# Designing a minibinder for lactoylglutathione lyase

The target is lactoylglutathione lyase from an unclassified Novosphingobium.

Target sequence: MKGASIMLAASALLAAQAAQAGEPAALPPARLVGTVLNAVAIERELAFYENAFGLKVGMTLDHGTRREYMLRFSADPGEAGLIIVHDTAPEAPARLAHGNAFDRIVLRVSDMDALVRRLDASGTAHQPVRAAAQGYRVLLLQDPEGYPLEIIQSSAAAREPGQ

Starting binder: GYKIEMSDEMIDGLADALVENIDEYAGEGMTLKQVAAKFFRDNPELLGPDVMKVLFDEDDEFEFKDGVEGTEEWLEKFLEKAEKRLAARQ

Modelled complex:
């Protein structure tokens, strides 16, 4: 691994490009590509995200006993995704150990009442919807694998096109 | 080996993104497939790091790696959709 030499070359190139363009010498912003979750009950996990949020599998990558599913939040390929990994190796854990360090995933929806109806119809447990100042709404739940989710709806955009 | 599959919806989104940005990547004498390879390499978030490692060798900026199962199917659809969009813009 020769990371130090590569990092120096990449940094010099970025600085030269910024100076050439006449802009302040600033680092380009990082972008979140997505989060990666392990799943044991892969079919139940995928069905939950499709039922609750309309997320469908956009891409899969199979590698032996490891299969990755990229879920898409929109038609925009640059938007961060949710990646779910299923390990079918004989030594794979039968249950996930969540620990105490990772807290939660936060998602925004345009229609929380519709979400609640879908969750109730499927028997999915969730906390009561809480109204915050200015009509901001919050819903807490866990997905089937036990990952905590916080769902928010801003009052200014009760519904957006393309959800 | 590795196998990659894509939904038609994802392929449509990738084709839209390529065509919207085509002028930045297209060069004289390049095939659309070569342009696509450069596009994905310059925007690795579109496919993610694990797929990028599978599809591309470190030194081959304009080529997709051979022998990745499924790639010929989604890539052919992708290129066809991109070509159709480009032709409609003429």
């Amino acid at each position: 691994m020769k990371g130090a030499s590569i990092m120096l070359a990449a940094s010099a190139l970025l600085a030269a490009q910024a100076a050439q363009a006449g802009e302040p010498a600033a680092l380009p912003p990082a972008r979140l590509v997505g989060t990666v979750l392990n799943a044991v009950a892969i079919e139940r996990e995928l069905a939950f995200y499709e039922n609750a949020f309309g997320l469908k599998v956009g891409m899969t990558l199979d590698h032996g006993t490891r299969r990755e599913y990229m879920l898409r939040f929109s038609a925009d390929p640059g938007e961060a995704g949710l990646i779910i990994v299923h390990d079918t190796a004989p030594e794979a854990p039968a249950r996930l150990a969540h620990g105490n360090a990772f807290d939660r995933i936060v998602l925004r929806v345009s229609d929380m009442d519709a979400l609640v109806r879908r969750l109730d119809a499927s028997g999915t447990a969730h906390q009561p919807v809480r109204a915050a100042a200015q009509g901001y709404r919050v819903l807490l739940l866990q997905d089937p694998e036990g990952y905590p989710l916080e769902i928010i709806q801003s009052s200014a955009a009760a519904r957006e096109p393309g959800q | 080996g590795y196998k990659i599959e894509m939904s038609d919806e994802m392929i449509d989104g990738l084709a839209d993104a390529l065509v919207e940005n085509i002028d930045e990547y297209a060069g004289e004498g390049m095939t659309l497939k070569q342009v696509a390879a450069k596009f994905f390499r310059d925007n690795p978030e579109l496919l993610g790091p694990d797929v990028m490692k599978v599809l591309f060798d470190e030194d081959d900026e304009f080529e997709f790696k051979d022998g990745v199962e499924g790639t010929e199917e989604w890539l052919e659809k992708f290129l066809e959709k991109a070509e159709k969009r480009l032709a409609a813009r003429q």

Every structure and binding change here comes from a model's predictions, not from measurement.

## The binder's N-terminus and helical face

Problem: Binder Tyr2, in the opening loop, rests against target Leu61 and His63. What does Tyr2Asp do?

Solution: The mutant ranks higher and becomes the parent sequence, the design to beat. Asp2 gives up Leu61 but hydrogen bonds to His63, which probably suits a polar partner.

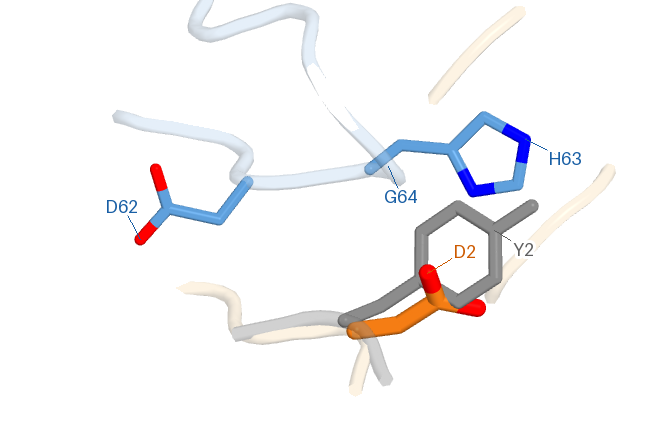
Tyr2Asp near target Asp62, His63 and Gly64, with the old side chain gray, the new orange and the target blue. Dashes in these pictures mark polar contacts in a single prediction; the text follows the consensus of the predictions, so the two can differ.

Problem: In the binder, Met10 of helix 1 touches target Gly58 and Met59, while loop residue Leu46 touches target Pro77. How do Met10Phe and Leu46Tyr fare together?

Solution: Predicted binding is stronger, and both are kept. Phe10 additionally reaches target Arg72 and Pro77, and Tyr46 adds Gly78, although binder Ser7 loses a hydrogen bond to Gly58. The rings plausibly cover more surface, but neither can be credited alone.

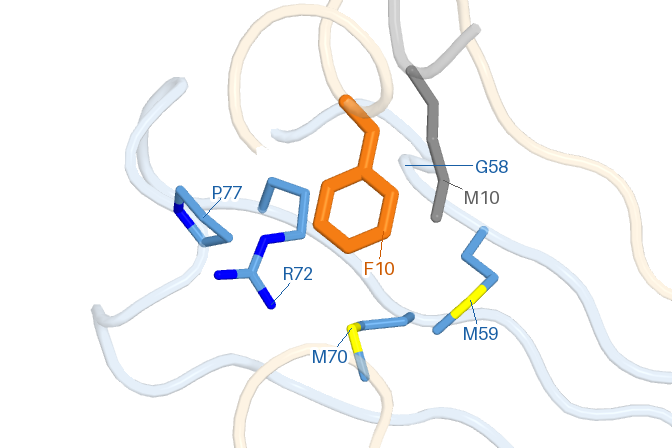
Met10Phe among target Gly58, Met59, Arg72 and Pro77.

Problem: Binder loop residue Thr31 has no lasting target contact. Asp50, in helix 3, forms a salt bridge with target Arg66 beside the like-charged Glu68. What about Thr31Ser with Asp50Glu?

Solution: The ranking hardly moves, so the parent sequence stays. Ser31 makes no lasting contact either, and Glu50 remains beside Glu68 without the salt bridge, which therefore seems dispensable.

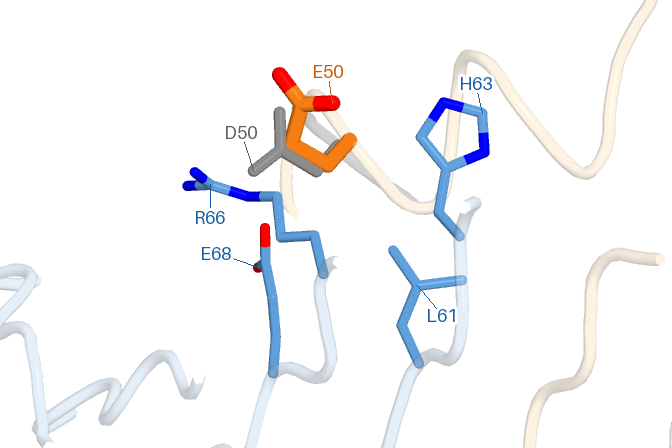
Asp50Glu near target Arg66 and Glu68.

Problem: Binder Phe10 touches target Gly58, Met59, Arg72 and Pro77, and Val51 in helix 3 meets target Met59 and Leu61. What follows from Phe10Pro plus Val51Ala?

Solution: The calculation disfavors the pair, which is dropped. Pro10 retains only Gly58 and Arg72, Ala51 just grazes its partners, and binder Leu47 leaves Met59. Thinner packing around Met59 may be responsible, and proline can also distort a helix.

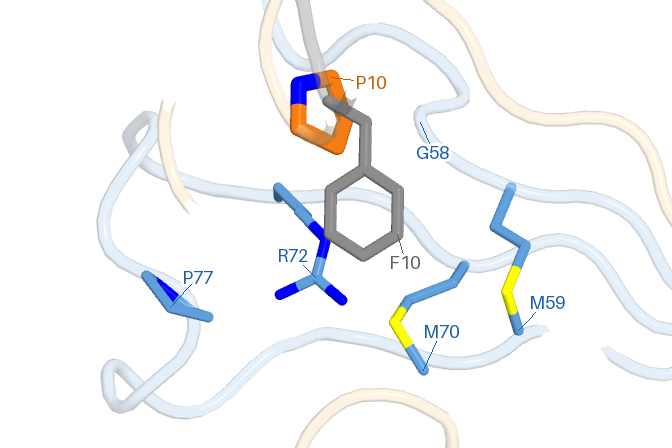
Phe10Pro beside target Gly58, Met59, Arg72 and Pro77.

Problem: Binder Leu14, in helix 1, leans on target Pro77. How does Leu14Trp compare?

Solution: It is a far poorer predicted binder and is discarded. Trp14 still meets Pro77, but binder Phe10 shifts from Pro77 to target Met70, and Tyr46 loses Gly78. The bulky indole probably displaces its neighbors.

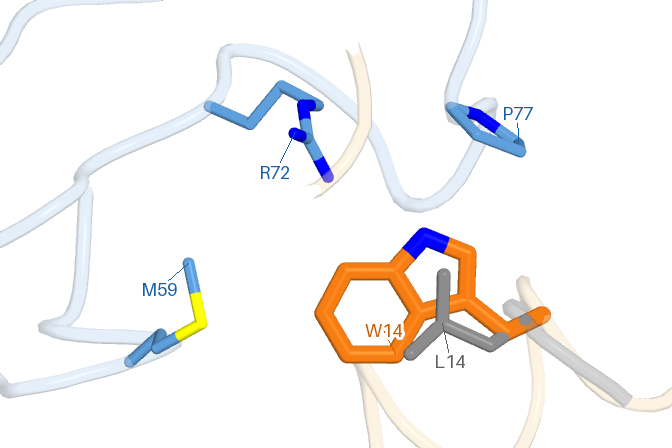
Leu14Trp near target Met59, Arg72 and Pro77.

## The binder's strand and periphery

Problem: Glu5, in the binder's strand, shares a backbone hydrogen bond with target Thr60. What happens with Glu5Pro?

Solution: The mutant ranks far lower and is set aside. The model cannot place it reliably on the target. Proline lacks an amide hydrogen and fits strands poorly, so it likely disrupts the pairing.

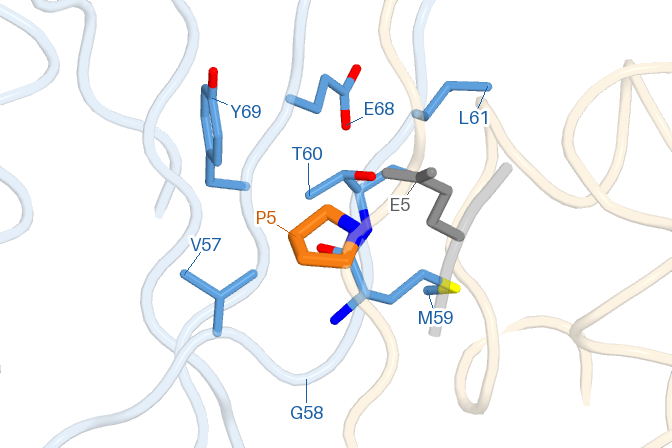
Glu5Pro, overlaid on the parent pose, beside target Met59, Thr60 and Leu61.

Problem: The binder's strand residue Lys3 contacts target Asp62 and bonds to its backbone, while Glu9 in helix 1 brushes target Lys56 and Ala75. What is the effect of Lys3His with Glu9Met?

Solution: Predicted binding is much weaker, and neither is kept. No trustworthy pose emerges. Each replacement removes a charge near an opposite one on the target, which might matter, but their effects cannot be separated.

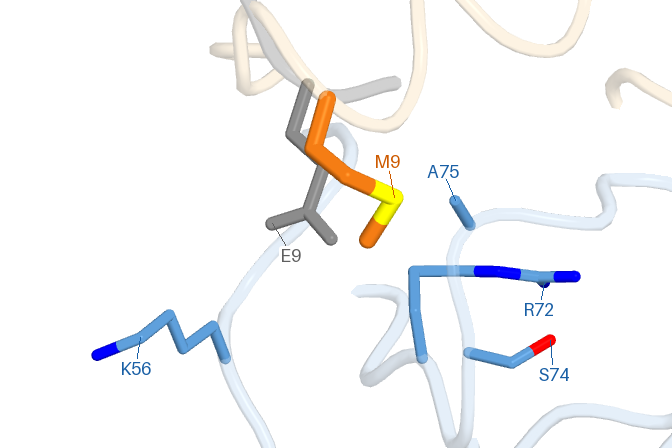
Glu9Met, overlaid on the parent pose, near target Lys56 and Ala75.

Problem: Gly1, at the binder's tip, only skims target Asp62. Does Gly1Lys change anything?

Solution: The ranking is about level, and the parent sequence stands. Lys1 skims Asp62 just as lightly, perhaps because a free chain end holds its charge too loosely.

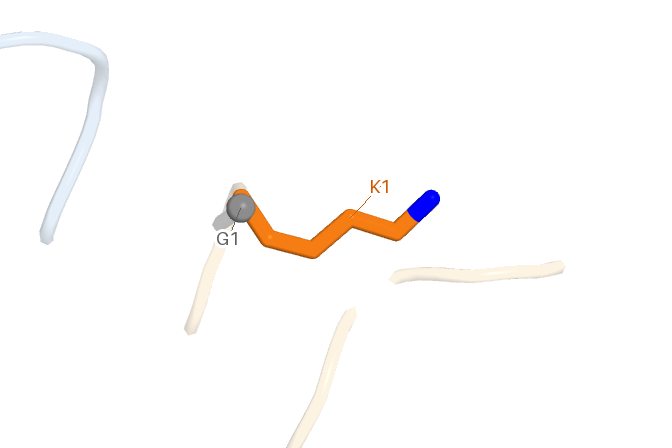
Gly1Lys, with no target residue close enough to draw.

Problem: Binder loop residue Ala26 has no persistent target partner. How does Ala26Ile do?

Solution: Predicted binding is essentially unchanged, so Ala26 stays. Ile26 makes only glancing contact with target Leu8, apparently too little to matter.

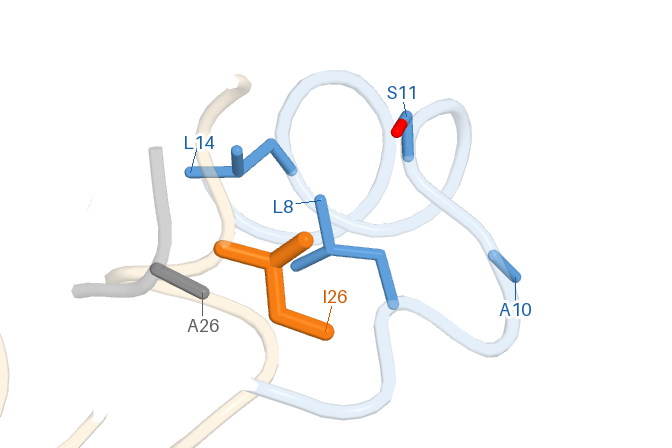
Ala26Ile near target Leu8, Ala10, Ser11 and Leu14.

## Around the target's Met59 and Leu61

Problem: Binder Phe10 spans target Gly58, Met59, Arg72 and Pro77, and Val54 in helix 3 touches target Leu61 and His63. What do Phe10Met and Val54Gly bring?

Solution: The calculation strongly disfavors them, and both are dropped. Met10 reaches only Gly58 and Met59, Gly54 loses steady contact, and binder Ile4 and Leu47 slip off Leu61 and Met59, respectively. Packing seems to loosen broadly, and glycine may also destabilize the helix.

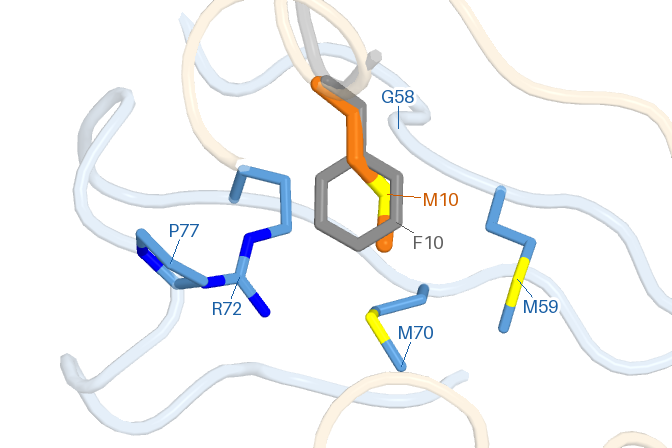
Phe10Met among target Gly58, Met59, Arg72 and Pro77.

Problem: Binder Ala17, in helix 1, grazes target Pro77, while Val51 sits against target Met59 and Leu61. How does Ala17Asp with Val51Ala rank?

Solution: This better predicted binder becomes the parent sequence. Asp17 settles against Pro77, Ala51 touches its partners only faintly, and binder Val54 leaves Leu61. These contacts do not clearly explain the gain or assign credit. Since Ala51 is tolerated here, Pro10 looks the likelier cause of the earlier pair's decline.

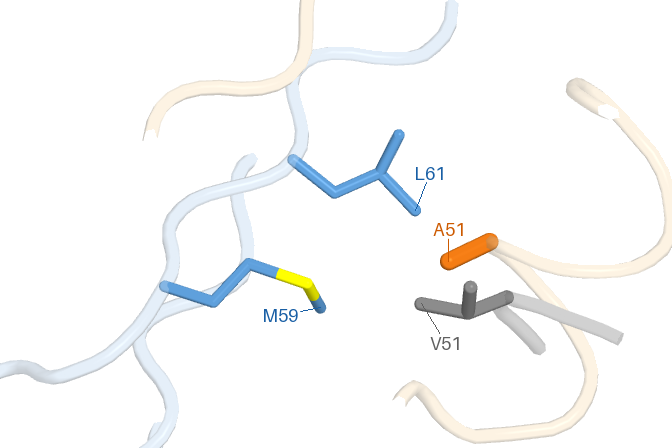
Val51Ala beside target Met59 and Leu61.

Problem: The binder's strand residue Met6 lies against target Met59, and Val54 now touches only target His63. What comes of Met6Thr plus Val54Ser?

Solution: The mutant ranks much lower and is not kept. Its placement on the target is uncertain. Both replacements trade nonpolar side chains for small polar ones, and either could erode the packing.

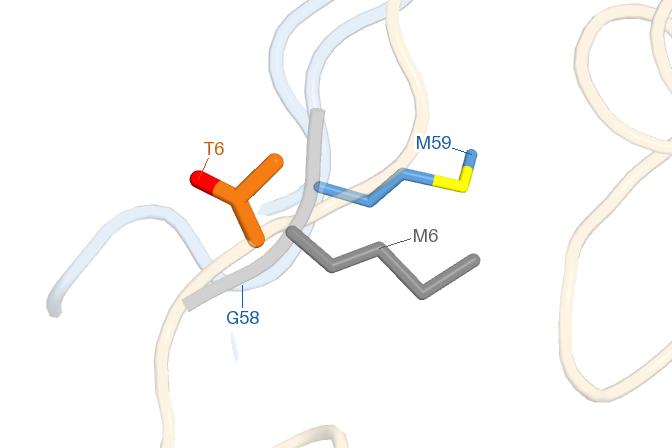
Met6Thr, overlaid on the parent pose, near target Gly58 and Met59.

Problem: Binder Tyr46 covers target Pro77 and Gly78, and Ala51 lightly meets target Met59 and Leu61. What about Tyr46Phe with Ala51Arg?

Solution: Predicted binding is far weaker, so the parent sequence remains. Phe46 keeps the same partners. Arg51 presses against Met59 and Leu61, hydrogen bonds to the Met59 backbone and forms a salt bridge with target Glu68, while binder Ile4 loses Met59. Crowding or charge burial may outweigh the new bonds, though the missing Tyr46 hydroxyl could also count.

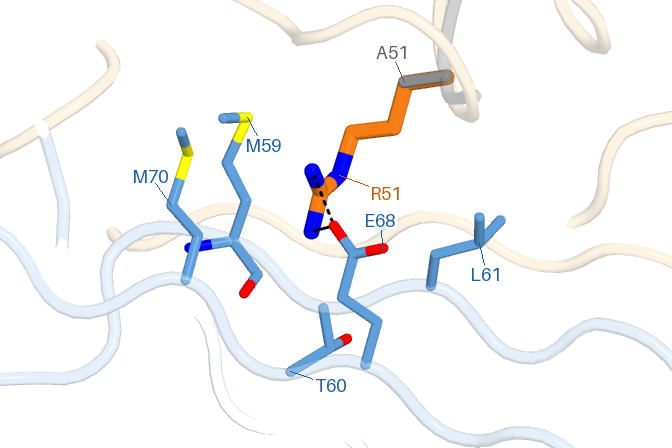
Ala51Arg among target Met59, Leu61 and Glu68.

Problem: Binder Glu5 pairs with the backbone of target Thr60, and Ala51 skims target Met59 and Leu61. How do Glu5Met and Ala51Lys fare?

Solution: They make a much poorer predicted binder and are discarded. The model finds no dependable arrangement. A long cation at position 51 is again a suspect, but so is the loss of Glu5.

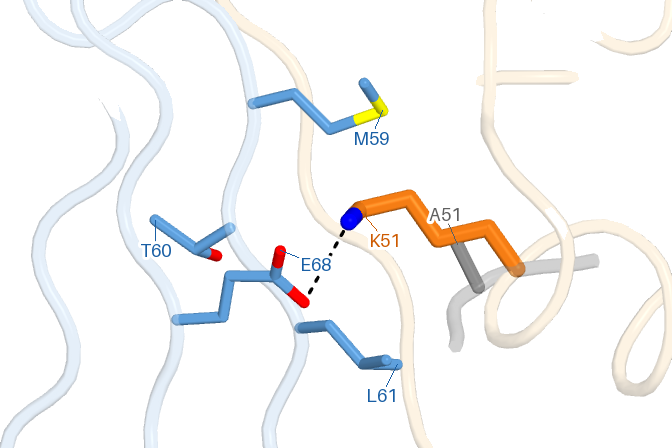
Ala51Lys near target Met59, Leu61 and Glu68.

Problem: Binder loop residue Leu47 nestles against target Met59. What does Leu47Ala do?

Solution: The mutant ranks lower, and Leu47 stays. Ala47 hardly reaches target Met59 or Met70, although binder Val54 regains Leu61. Leucine's nonpolar bulk probably helps enclose Met59.

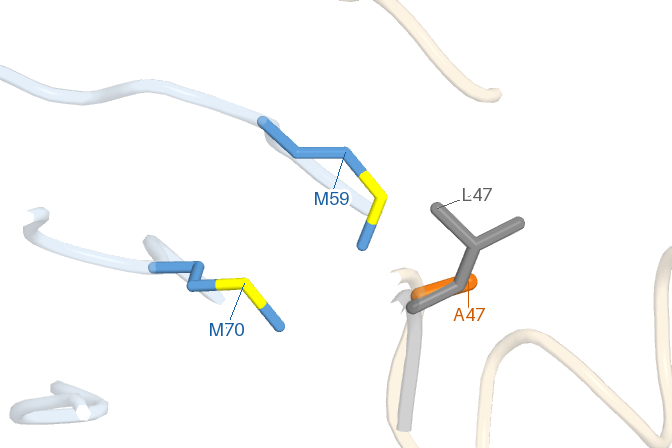
Leu47Ala beside target Met59 and Met70.

Problem: Binder Glu5 bonds to the backbone of target Thr60, and Phe10 now touches target Gly58, Met59 and Arg72. What results from Glu5Gln with Phe10Ile?

Solution: The pair is heavily disfavored by the calculation and dropped. Gln5 preserves the backbone bond, but binder Ile10 and Leu47 both lose Met59, and Tyr46 loses Gly78. Branched isoleucine may substitute poorly for the flat ring, though the lost charge at position 5 could contribute.

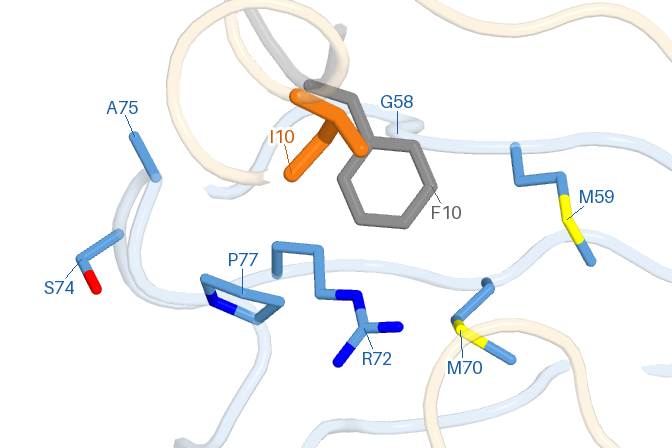
Phe10Ile among target Gly58, Met59 and Arg72.

## What this target wants

The best design carries Tyr2Asp, Met10Phe, Ala17Asp, Leu46Tyr and Val51Ala. It ranks far above the start, with a confidently predicted interface.

Final binder: GDKIEMSDEFIDGLADDLVENIDEYAGEGMTLKQVAAKFFRDNPEYLGPDAMKVLFDEDDEFEFKDGVEGTEEWLEKFLEKAEKRLAARQ

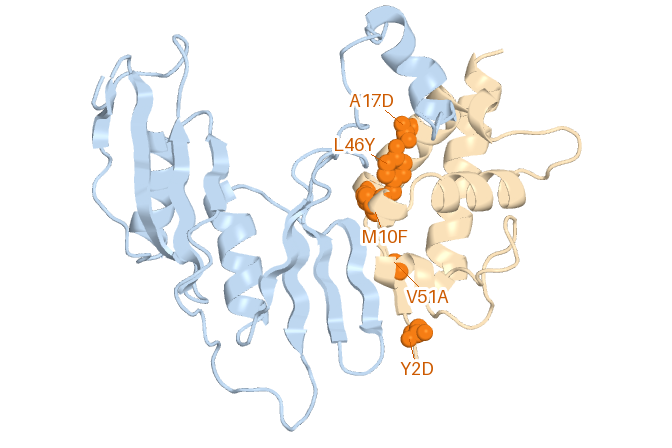
The final complex, with the target pale blue, the binder pale orange and the changed side chains as orange spheres.

The predictions favor a binder strand whose Lys3, Glu5 and Ser7 pair with the backbone of target Asp62, Thr60 and Gly58, preceded by Asp2 hydrogen bonding to target His63. They favor nonpolar side chains around target Met59, supplied by binder Ile4, Met6, Phe10 and Leu47, with Val54 against target His63. Around target Pro77, the preferred set is binder Leu14, Asp17 and Tyr46. Binder position 51 does best small, as alanine or valine, although that evidence comes from paired replacements.

The calculation disfavors proline in the binder's strand, tryptophan at position 14 and trimming Leu47 to alanine. Pairs that remove Phe10 or Val54, or put a long cation at position 51, also rank lower. The replacements tried at binder positions 1, 26, 31 and 50 make little predicted difference.